Scientist: The target is a TOBE domain-containing protein from Pseudomonadota: MSVPPASLLPRLSARPFSAHDQVEAMTLAERVMVMNKGVVEQIGTPVDVYERPASQFVAAFIGAPAMNLLKGQFSSDGSRFDLDASHALPLSDTKPKWANRPVVLGIRPEHIQLSCREQGGIPLRVDTLEMLGADNLAHGRIGDTPLVVRLAHSERPQPGSTLWLHLPSDALHFFDSTHGKRLE

The starting design is a 70-residue minibinder: EKLILIDEENKYPGSILNKKGRAVPVEKIEDGYRLSVYDVETTELLNQVDIKAKDNDDLIEKVEKYAEEN

Predicted complex (target, then binder):
Amino acid sequence: MSVPPASLLPRLSARPFSAHDQVEAMTLAERVMVMNKGVVEQIGTPVDVYERPASQFVAAFIGAPAMNLLKGQFSSDGSRFDLDASHALPLSDTKPKWANRPVVLGIRPEHIQLSCREQGGIPLRVDTLEMLGADNLAHGRIGDTPLVVRLAHSERPQPGSTLWLHLPSDALHFFDSTHGKRLE
Amino acid sequence: EKLILIDEENKYPGSILNKKGRAVPVEKIEDGYRLSVYDVETTELLNQVDIKAKDNDDLIEKVEKYAEEN
Repeated sequence: MSVPPASLLPRLSARPFSAHDQVEAMTLAERVMVMNKGVVEQIGTPVDVYERPASQFVAAFIGAPAMNLLKGQFSSDGSRFDLDASHALPLSDTKPKWANRPVVLGIRPEHIQLSCREQGGIPLRVDTLEMLGADNLAHGRIGDTPLVVRLAHSERPQPGSTLWLHLPSDALHFFDSTHGKRLE
Repeated sequence: EKLILIDEENKYPGSILNKKGRAVPVEKIEDGYRLSVYDVETTELLNQVDIKAKDNDDLIEKVEKYAEEN
């Protein structure tokens, strides 16, 4: 037993209210309210907050490791998302309403898939490998953009090598580059 | 029902999800407490008041009354 009664306020001491722990909130709460410097970023269920973060702040703050956030721009016809001059993501659905729009693309490390160059994979230069027991985290860069990829325990790329990535379209999140709110 | 605040700055000693399904965070401010009411679907701020409290029991009573009234 470690769950306090509902609606009880903590004491006014210097100790913070225990609800600050993300693990506790995502495990126990019926509703989660994410605050950013006095601004309400999102109110929702733990599943909603994790799977459909309402803003770039929530996407980066909720989850471990944090969601990858990649700056880029939609192509002139909305058929691609351009990370830089040499790296682009083809989109399964063309988004002409967002043509030429700069946005922040999000994808969680666990939703990125390994591919190969021949299938059009995006090259990630591996900087370090973090071994966690059940899985590994490859910390790398696409061009100059940092990216973290969750890998199966058996996948152990060496630093300096290249991983070819596939980012599934249904795993992508898009946020406005100025105010950071989720785009639909 | 249980509402948990996630706040990087740790400025919120407590919160209530009231019977109307509204979120009522309690913020510690320089001279007292700021009580707010948010719509959970729109995140719109519906009401806000600054109060003072003598102790924890007084604060809890005022927050619960405010949450019930809003």

How does it sit?

Colleague: The complexes are computer models, so both structures and binding outcomes are predictions rather than measurements. The binder's first strand pairs with the target through backbone hydrogen bonds, from Lys2, Ile4 and Ile6 to target Glu30, Arg31, Met33 and Met35. Around this strand, binder Tyr12 rests on target Met35, Tyr38 on target Met33 and Val40, and the binder's own Val40 on target Ile43. Its helix meets target Leu9 and Leu12.

Scientist: Does the binder mutant Asn10Thr+Ala23Met bind less well than the start?

Colleague: Yes, far less well, by prediction. Loop residue Asn10 only grazes target Pro16, and Ala23, in the third strand, grazes target Met33 and Ile43. The mutant cannot be placed reliably, and such light contacts don't explain the loss.

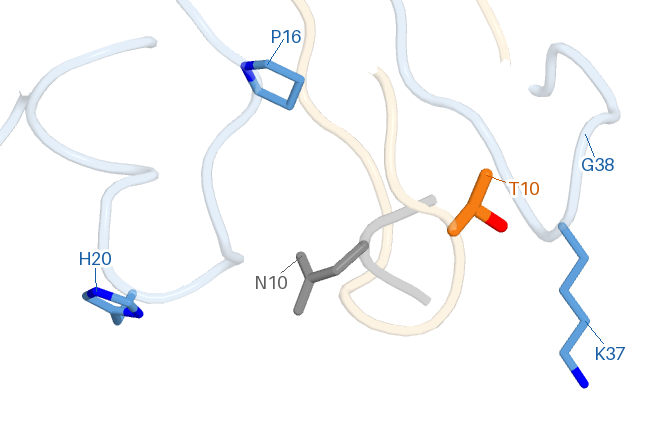
Asn10Thr, with the old side chain gray, the new one orange, and target Pro16, His20, Lys37 and Gly38 blue. Only one of the repeated predictions is pictured each time, with dashes for its possible hydrogen bonds; the text goes by what most predictions agree on, which may be fewer bonds.

Scientist: What does Tyr12Leu+Leu17Ser+Tyr38Trp+Glu64Val do to affinity?

Colleague: It sharply reduces predicted affinity, leaving no dependable pose. Both tyrosines cover target methionines, whereas Leu17 skims target Arg31 and Glu64 has no steady partner. Aromatic rings suit methionine's polarizable sulfur, so disturbed packing is a plausible cause.

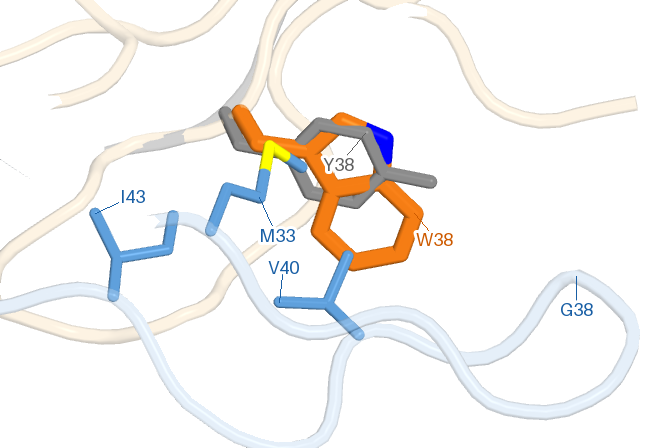
Tyr38Trp, laid onto the earlier design's pose, with target Met33, Val40 and Ile43.

Scientist: I'm thinking about Asp39Trp. Worth it?

Colleague: Probably not; binding is predicted to fall steeply. Asp39 only brushes target Ile43, and the mutant's placement is uncertain. A bulky ring might distort the loop between binder Tyr38 and Val40, which both touch the target.

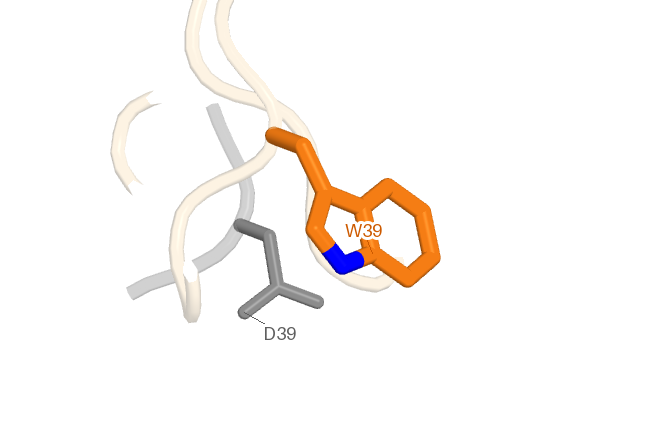
Asp39Trp, with no target residue close enough to be drawn.

Scientist: Does Glu1Ser+Tyr33Trp+Tyr38Phe+Val40Ala bind less well than the incumbent, the best design so far?

Colleague: Yes, the prediction is weaker. It removes a like charge near target Glu30, but also takes the hydroxyl from Tyr38 and trims the side chain against target Ile43. Binder Tyr33 has no steady contact to lose. Without a trustworthy pose, the cause stays open.

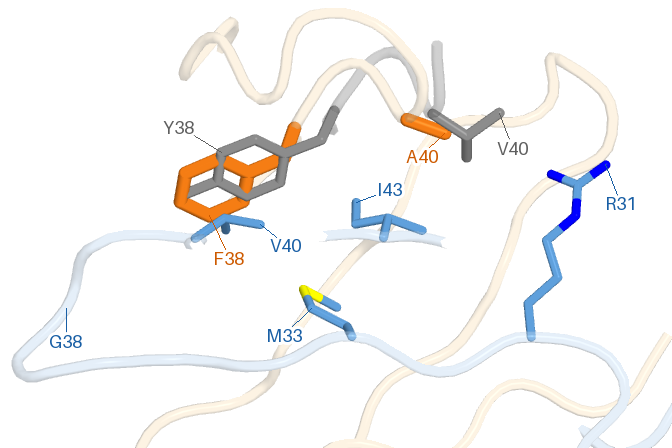
Tyr38Phe+Val40Ala, with target Met33, Val40 and Ile43.

Scientist: How does Val26Pro+Tyr38Trp+Asp39Glu+Ile60Phe affect affinity?

Colleague: Computed affinity drops greatly, and no clear pose emerges. Larger rings replace Tyr38, on target Met33 and Val40, and Ile60, on target Leu9. Proline also removes a backbone hydrogen-bond donor from the third strand. Any of these could contribute.

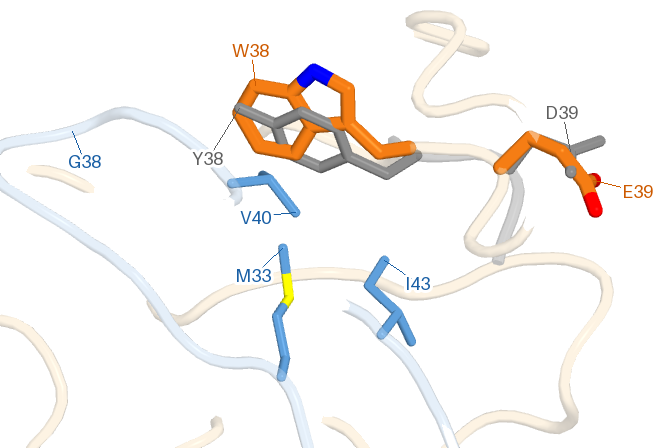
Tyr38Trp+Asp39Glu, laid onto the earlier design's pose, with target Met33, Val40 and Ile43.

Scientist: Is Tyr12Glu+Leu17Val worth making?

Colleague: Probably not; much weaker binding is expected. A carboxylate seems a poor replacement for the ring on target Met35, though the mutant's pose is unresolved and the shorter side chain near target Arg31 may also matter.

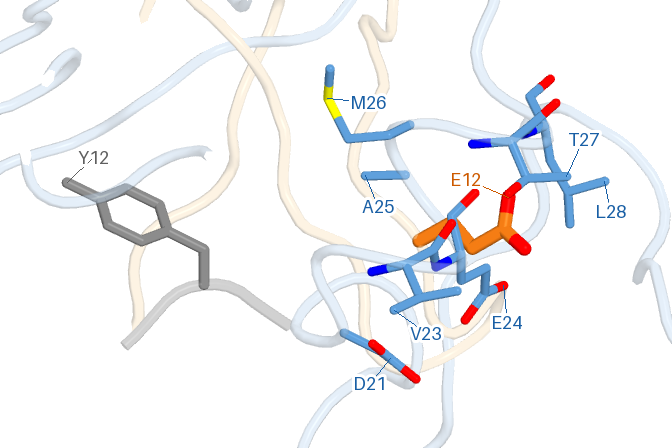
Tyr12Glu, laid onto the earlier design's pose, with target residues including Asp21, Glu24 and Leu28.

Scientist: Does Val40Trp bind less well than the incumbent?

Colleague: Yes, less well in the models. This loop valine sits against target Ile43. Tryptophan may be too large there, although no reliable pose confirms that.

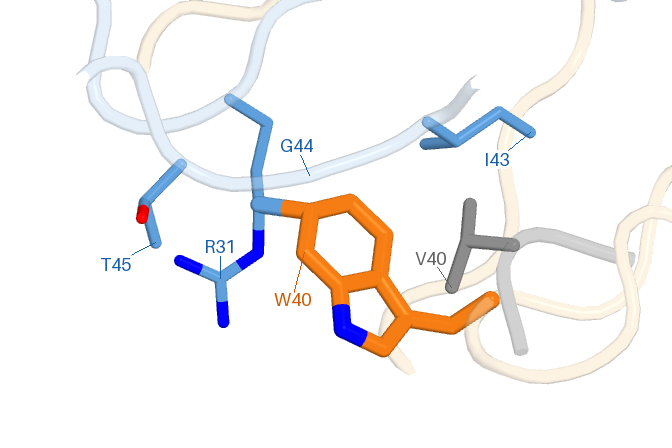
Val40Trp, with target Arg31, Ile43, Gly44 and Thr45.

Scientist: What does Tyr12Leu do alone?

Colleague: It lowers predicted affinity and leaves the pose in doubt. Since leucine is hydrophobic too, I infer that tyrosine's shape or reach matters against target Met35. The start remains the incumbent.

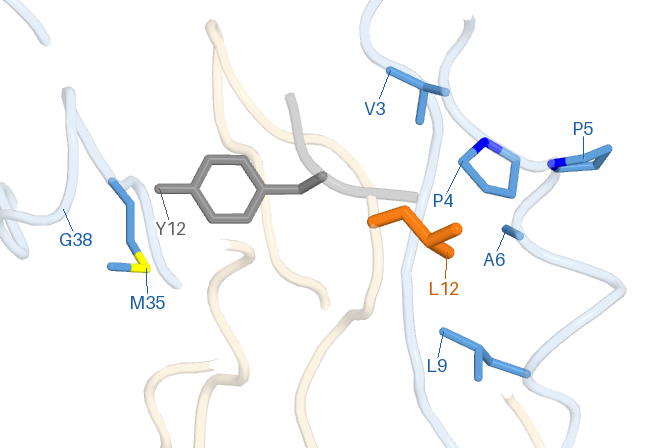
Tyr12Leu, with target Pro5, Leu9, Met35 and Gly38.

Scientist: And Ile6Leu, is that worthwhile?

Colleague: Probably, yes. A gain in binding is predicted. Leucine keeps the strand's backbone bonds to target Met33 and Met35 and its packing against Val32 and Phe61, while also reaching target Gln22 and Ala25. Moving the branch farther from the backbone apparently fits this largely hydrophobic patch better. It becomes the incumbent.

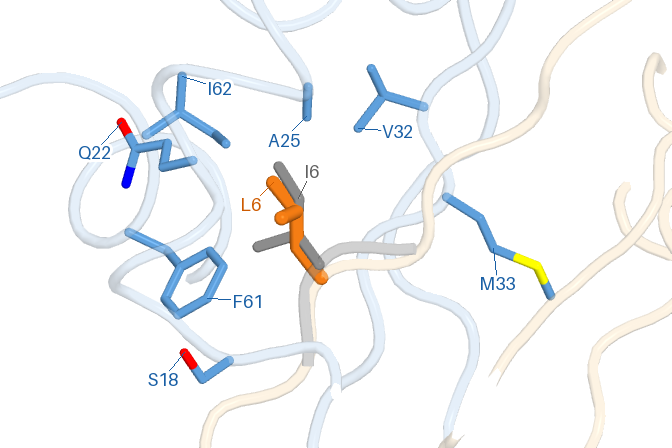
Ile6Leu, with target Gln22, Ala25, Val32 and Phe61.

Scientist: Does adding Glu8Asn+Val40Thr weaken binding?

Colleague: No, it is predicted to bind better. Loop residue Glu8 lies against target Phe61. Asparagine instead hydrogen-bonds to target Asn36 and the backbone of Lys37, and nestles against Asn36 and Phe57. Its amide can donate hydrogen bonds, which a carboxylate cannot. Thr40, similar to valine in shape, stays on target Ile43. The new bonds may explain the gain, but neither substitution is tested alone. Both carry forward.

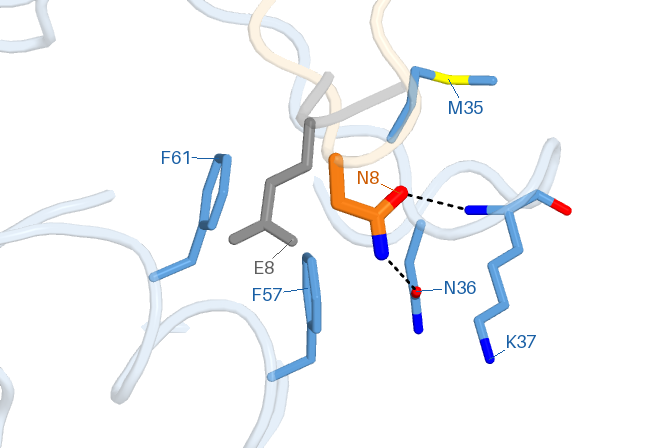
Glu8Asn, with target Asn36, Lys37, Phe57 and Phe61.

Scientist: What happens to affinity with Glu1Ala+Thr40Leu?

Colleague: It is expected to fall. Position 1 still grazes target Glu30 and position 40 still meets target Ile43, so the contacts offer no explanation.

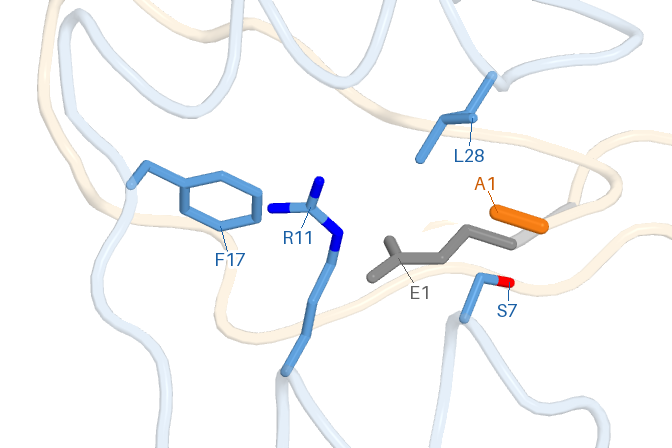
Glu1Ala, with target Ser7, Arg11, Phe17 and Leu28.

Scientist: I'm considering Asp7Ser. Worth it?

Colleague: Probably; modelled binding improves, and Ser7 is kept. Aspartate, in the first strand, presses on target Met35, while serine only skims Met35 and Phe61. Binder Leu5 also loses its packing with target Met33. Added contact therefore isn't the explanation; perhaps it helps to remove a charge from nonpolar surroundings, where shedding water is costly.

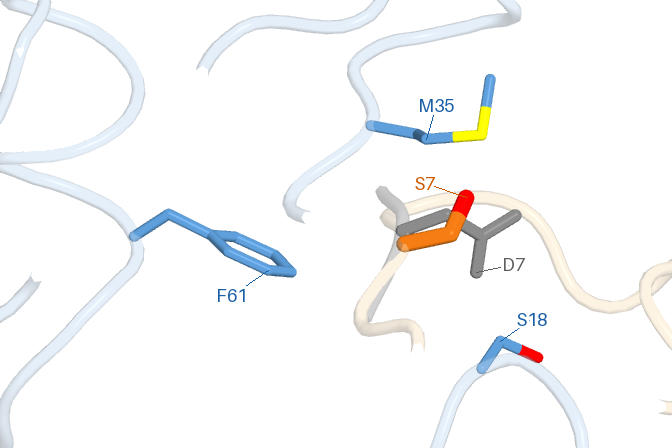
Asp7Ser, with target Ser18, Met35 and Phe61.

Scientist: Does Leu3Ile+Asn8Phe+Tyr12Asp+Pro13Leu bind less well than the incumbent?

Colleague: Yes, the predicted loss is large. Phe8 meets target Phe57 and Phe61 but gives up asparagine's hydrogen bonds, and Asp12 puts a charge against target Met35. Ile3 stays on target Arg31, and Leu13 reaches target Leu9. The first strand gains contacts, while binder Tyr38 loses target Met33. The extra packing presumably cannot repay these costs, though no single substitution can be blamed.

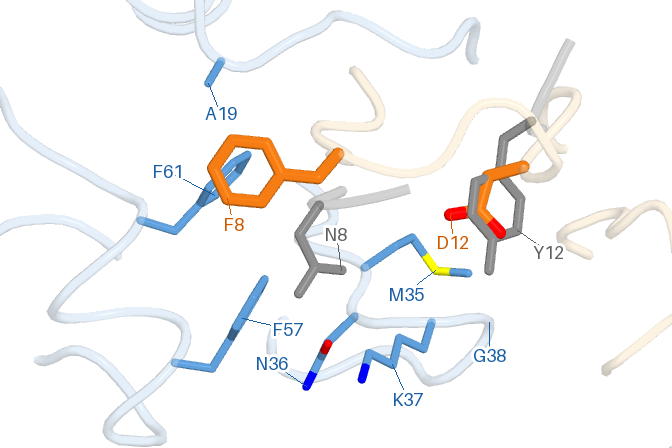
Asn8Phe+Tyr12Asp, with target Met35, Asn36, Lys37, Phe57 and Phe61.

Scientist: What does Pro13Met do to affinity?

Colleague: It reduces it, by prediction. Proline lightly touches target Leu12 and Pro16; methionine retains only the former. Binder Leu3 gains target Val32, but Ile60 loses target Leu12. Proline's rigidity may help hold this loop in shape.

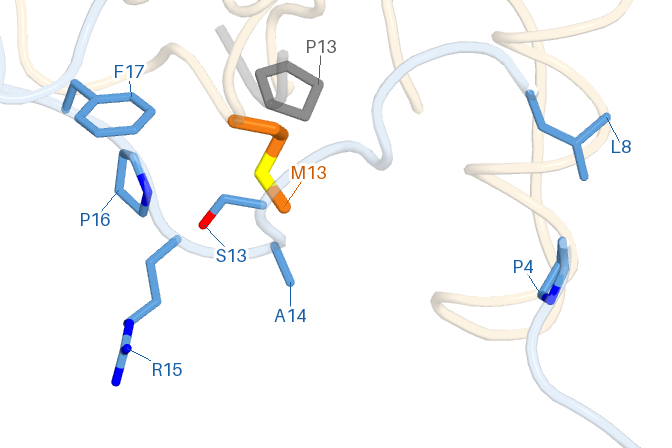
Pro13Met, with target Leu8, Ser13, Arg15 and Pro16.

Scientist: Would Ser15Ala+Ile16Met+Pro25Ala+Glu27Lys be worth making?

Colleague: Probably, yes; stronger binding is predicted. In the second strand, Ala15 keeps the backbone bond to target Ser13, and flexible Met16 settles against target Leu12, which isoleucine only brushes. In the third, Ala25 stays on target Met33, and position 27 still has no steady partner. Elsewhere, Leu3 gains target Val32, Ile60 loses target Leu12, and Glu1 trades its backbone bond with target Glu30 for packing that brings like charges close. Methionine's reach or a strand freed of proline could help, but the credit belongs to the set, and all four are kept.

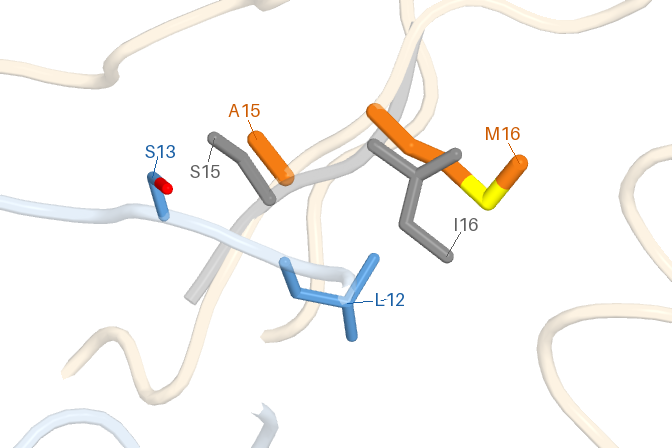
Ser15Ala+Ile16Met, with target Leu12 and Ser13.

Scientist: Does Leu59Ile bind less well than that?

Colleague: No, about as well in the models. In the incumbent, helix residue Leu59 has no steady target contact. Isoleucine reaches target Leu12 without evident benefit, so leucine stays.

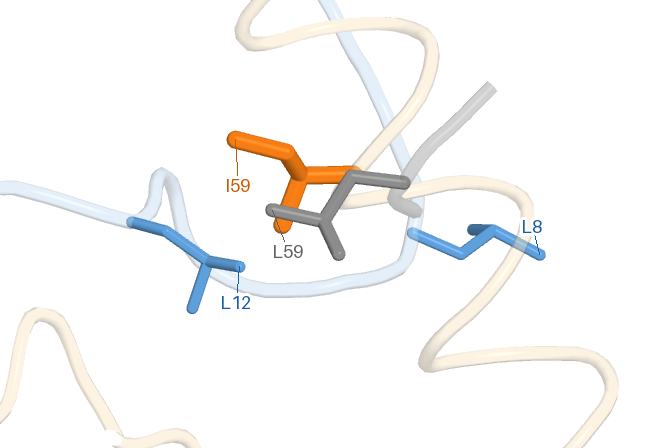
Leu59Ile, with target Leu8 and Leu12.

Scientist: Which design is best overall?

Colleague: The one carrying Ile6Leu+Asp7Ser+Glu8Asn+Ser15Ala+Ile16Met+Pro25Ala+Glu27Lys+Val40Thr. It has a confidently modelled interface and is predicted to bind far better than the start. Its sequence is: EKLILLSNENKYPGAMLNKKGRAVAVKKIEDGYRLSVYDTETTELLNQVDIKAKDNDDLIEKVEKYAEEN

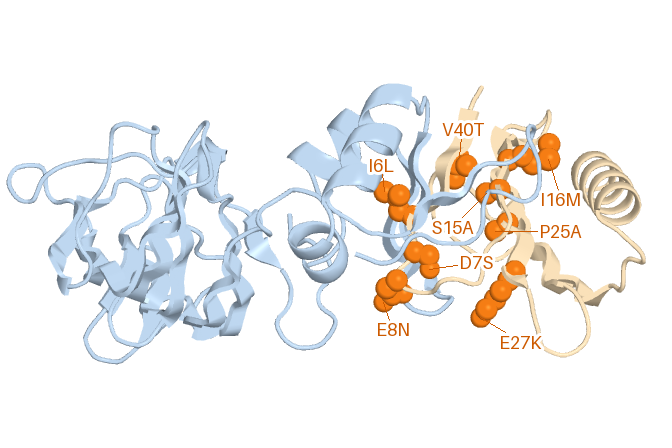
The whole final complex, with the target pale blue, the binder pale orange and side chains that differ from the start as orange spheres.

Scientist: So what does this target want from a binder?

Colleague: The predictions favor a first strand whose backbone pairs on both sides: with target Glu30, Arg31, Met33 and Met35, and with target Ser13, Arg15 and Phe17. Binder positions 3 to 6 supply hydrophobic packing, with leucine preferred to isoleucine at 6, followed by small, neutral serine rather than aspartate at 7.

Around that strand, they favor Tyr12 on target Met35 and retaining Tyr38 on target Met33 and Val40. A hydrogen-bonding amide at 8, methionine at 16 against target Leu12, and a compact, branched residue at 40 against target Ile43 also fit, though the support for these and for Tyr38 comes mostly from combined substitutions.

They disfavor tryptophan at 39 or 40 and the replacements tried for Tyr12 and Pro13. They also caution against trading hydrogen bonds for bulk, since an added contact does not by itself mean better predicted binding.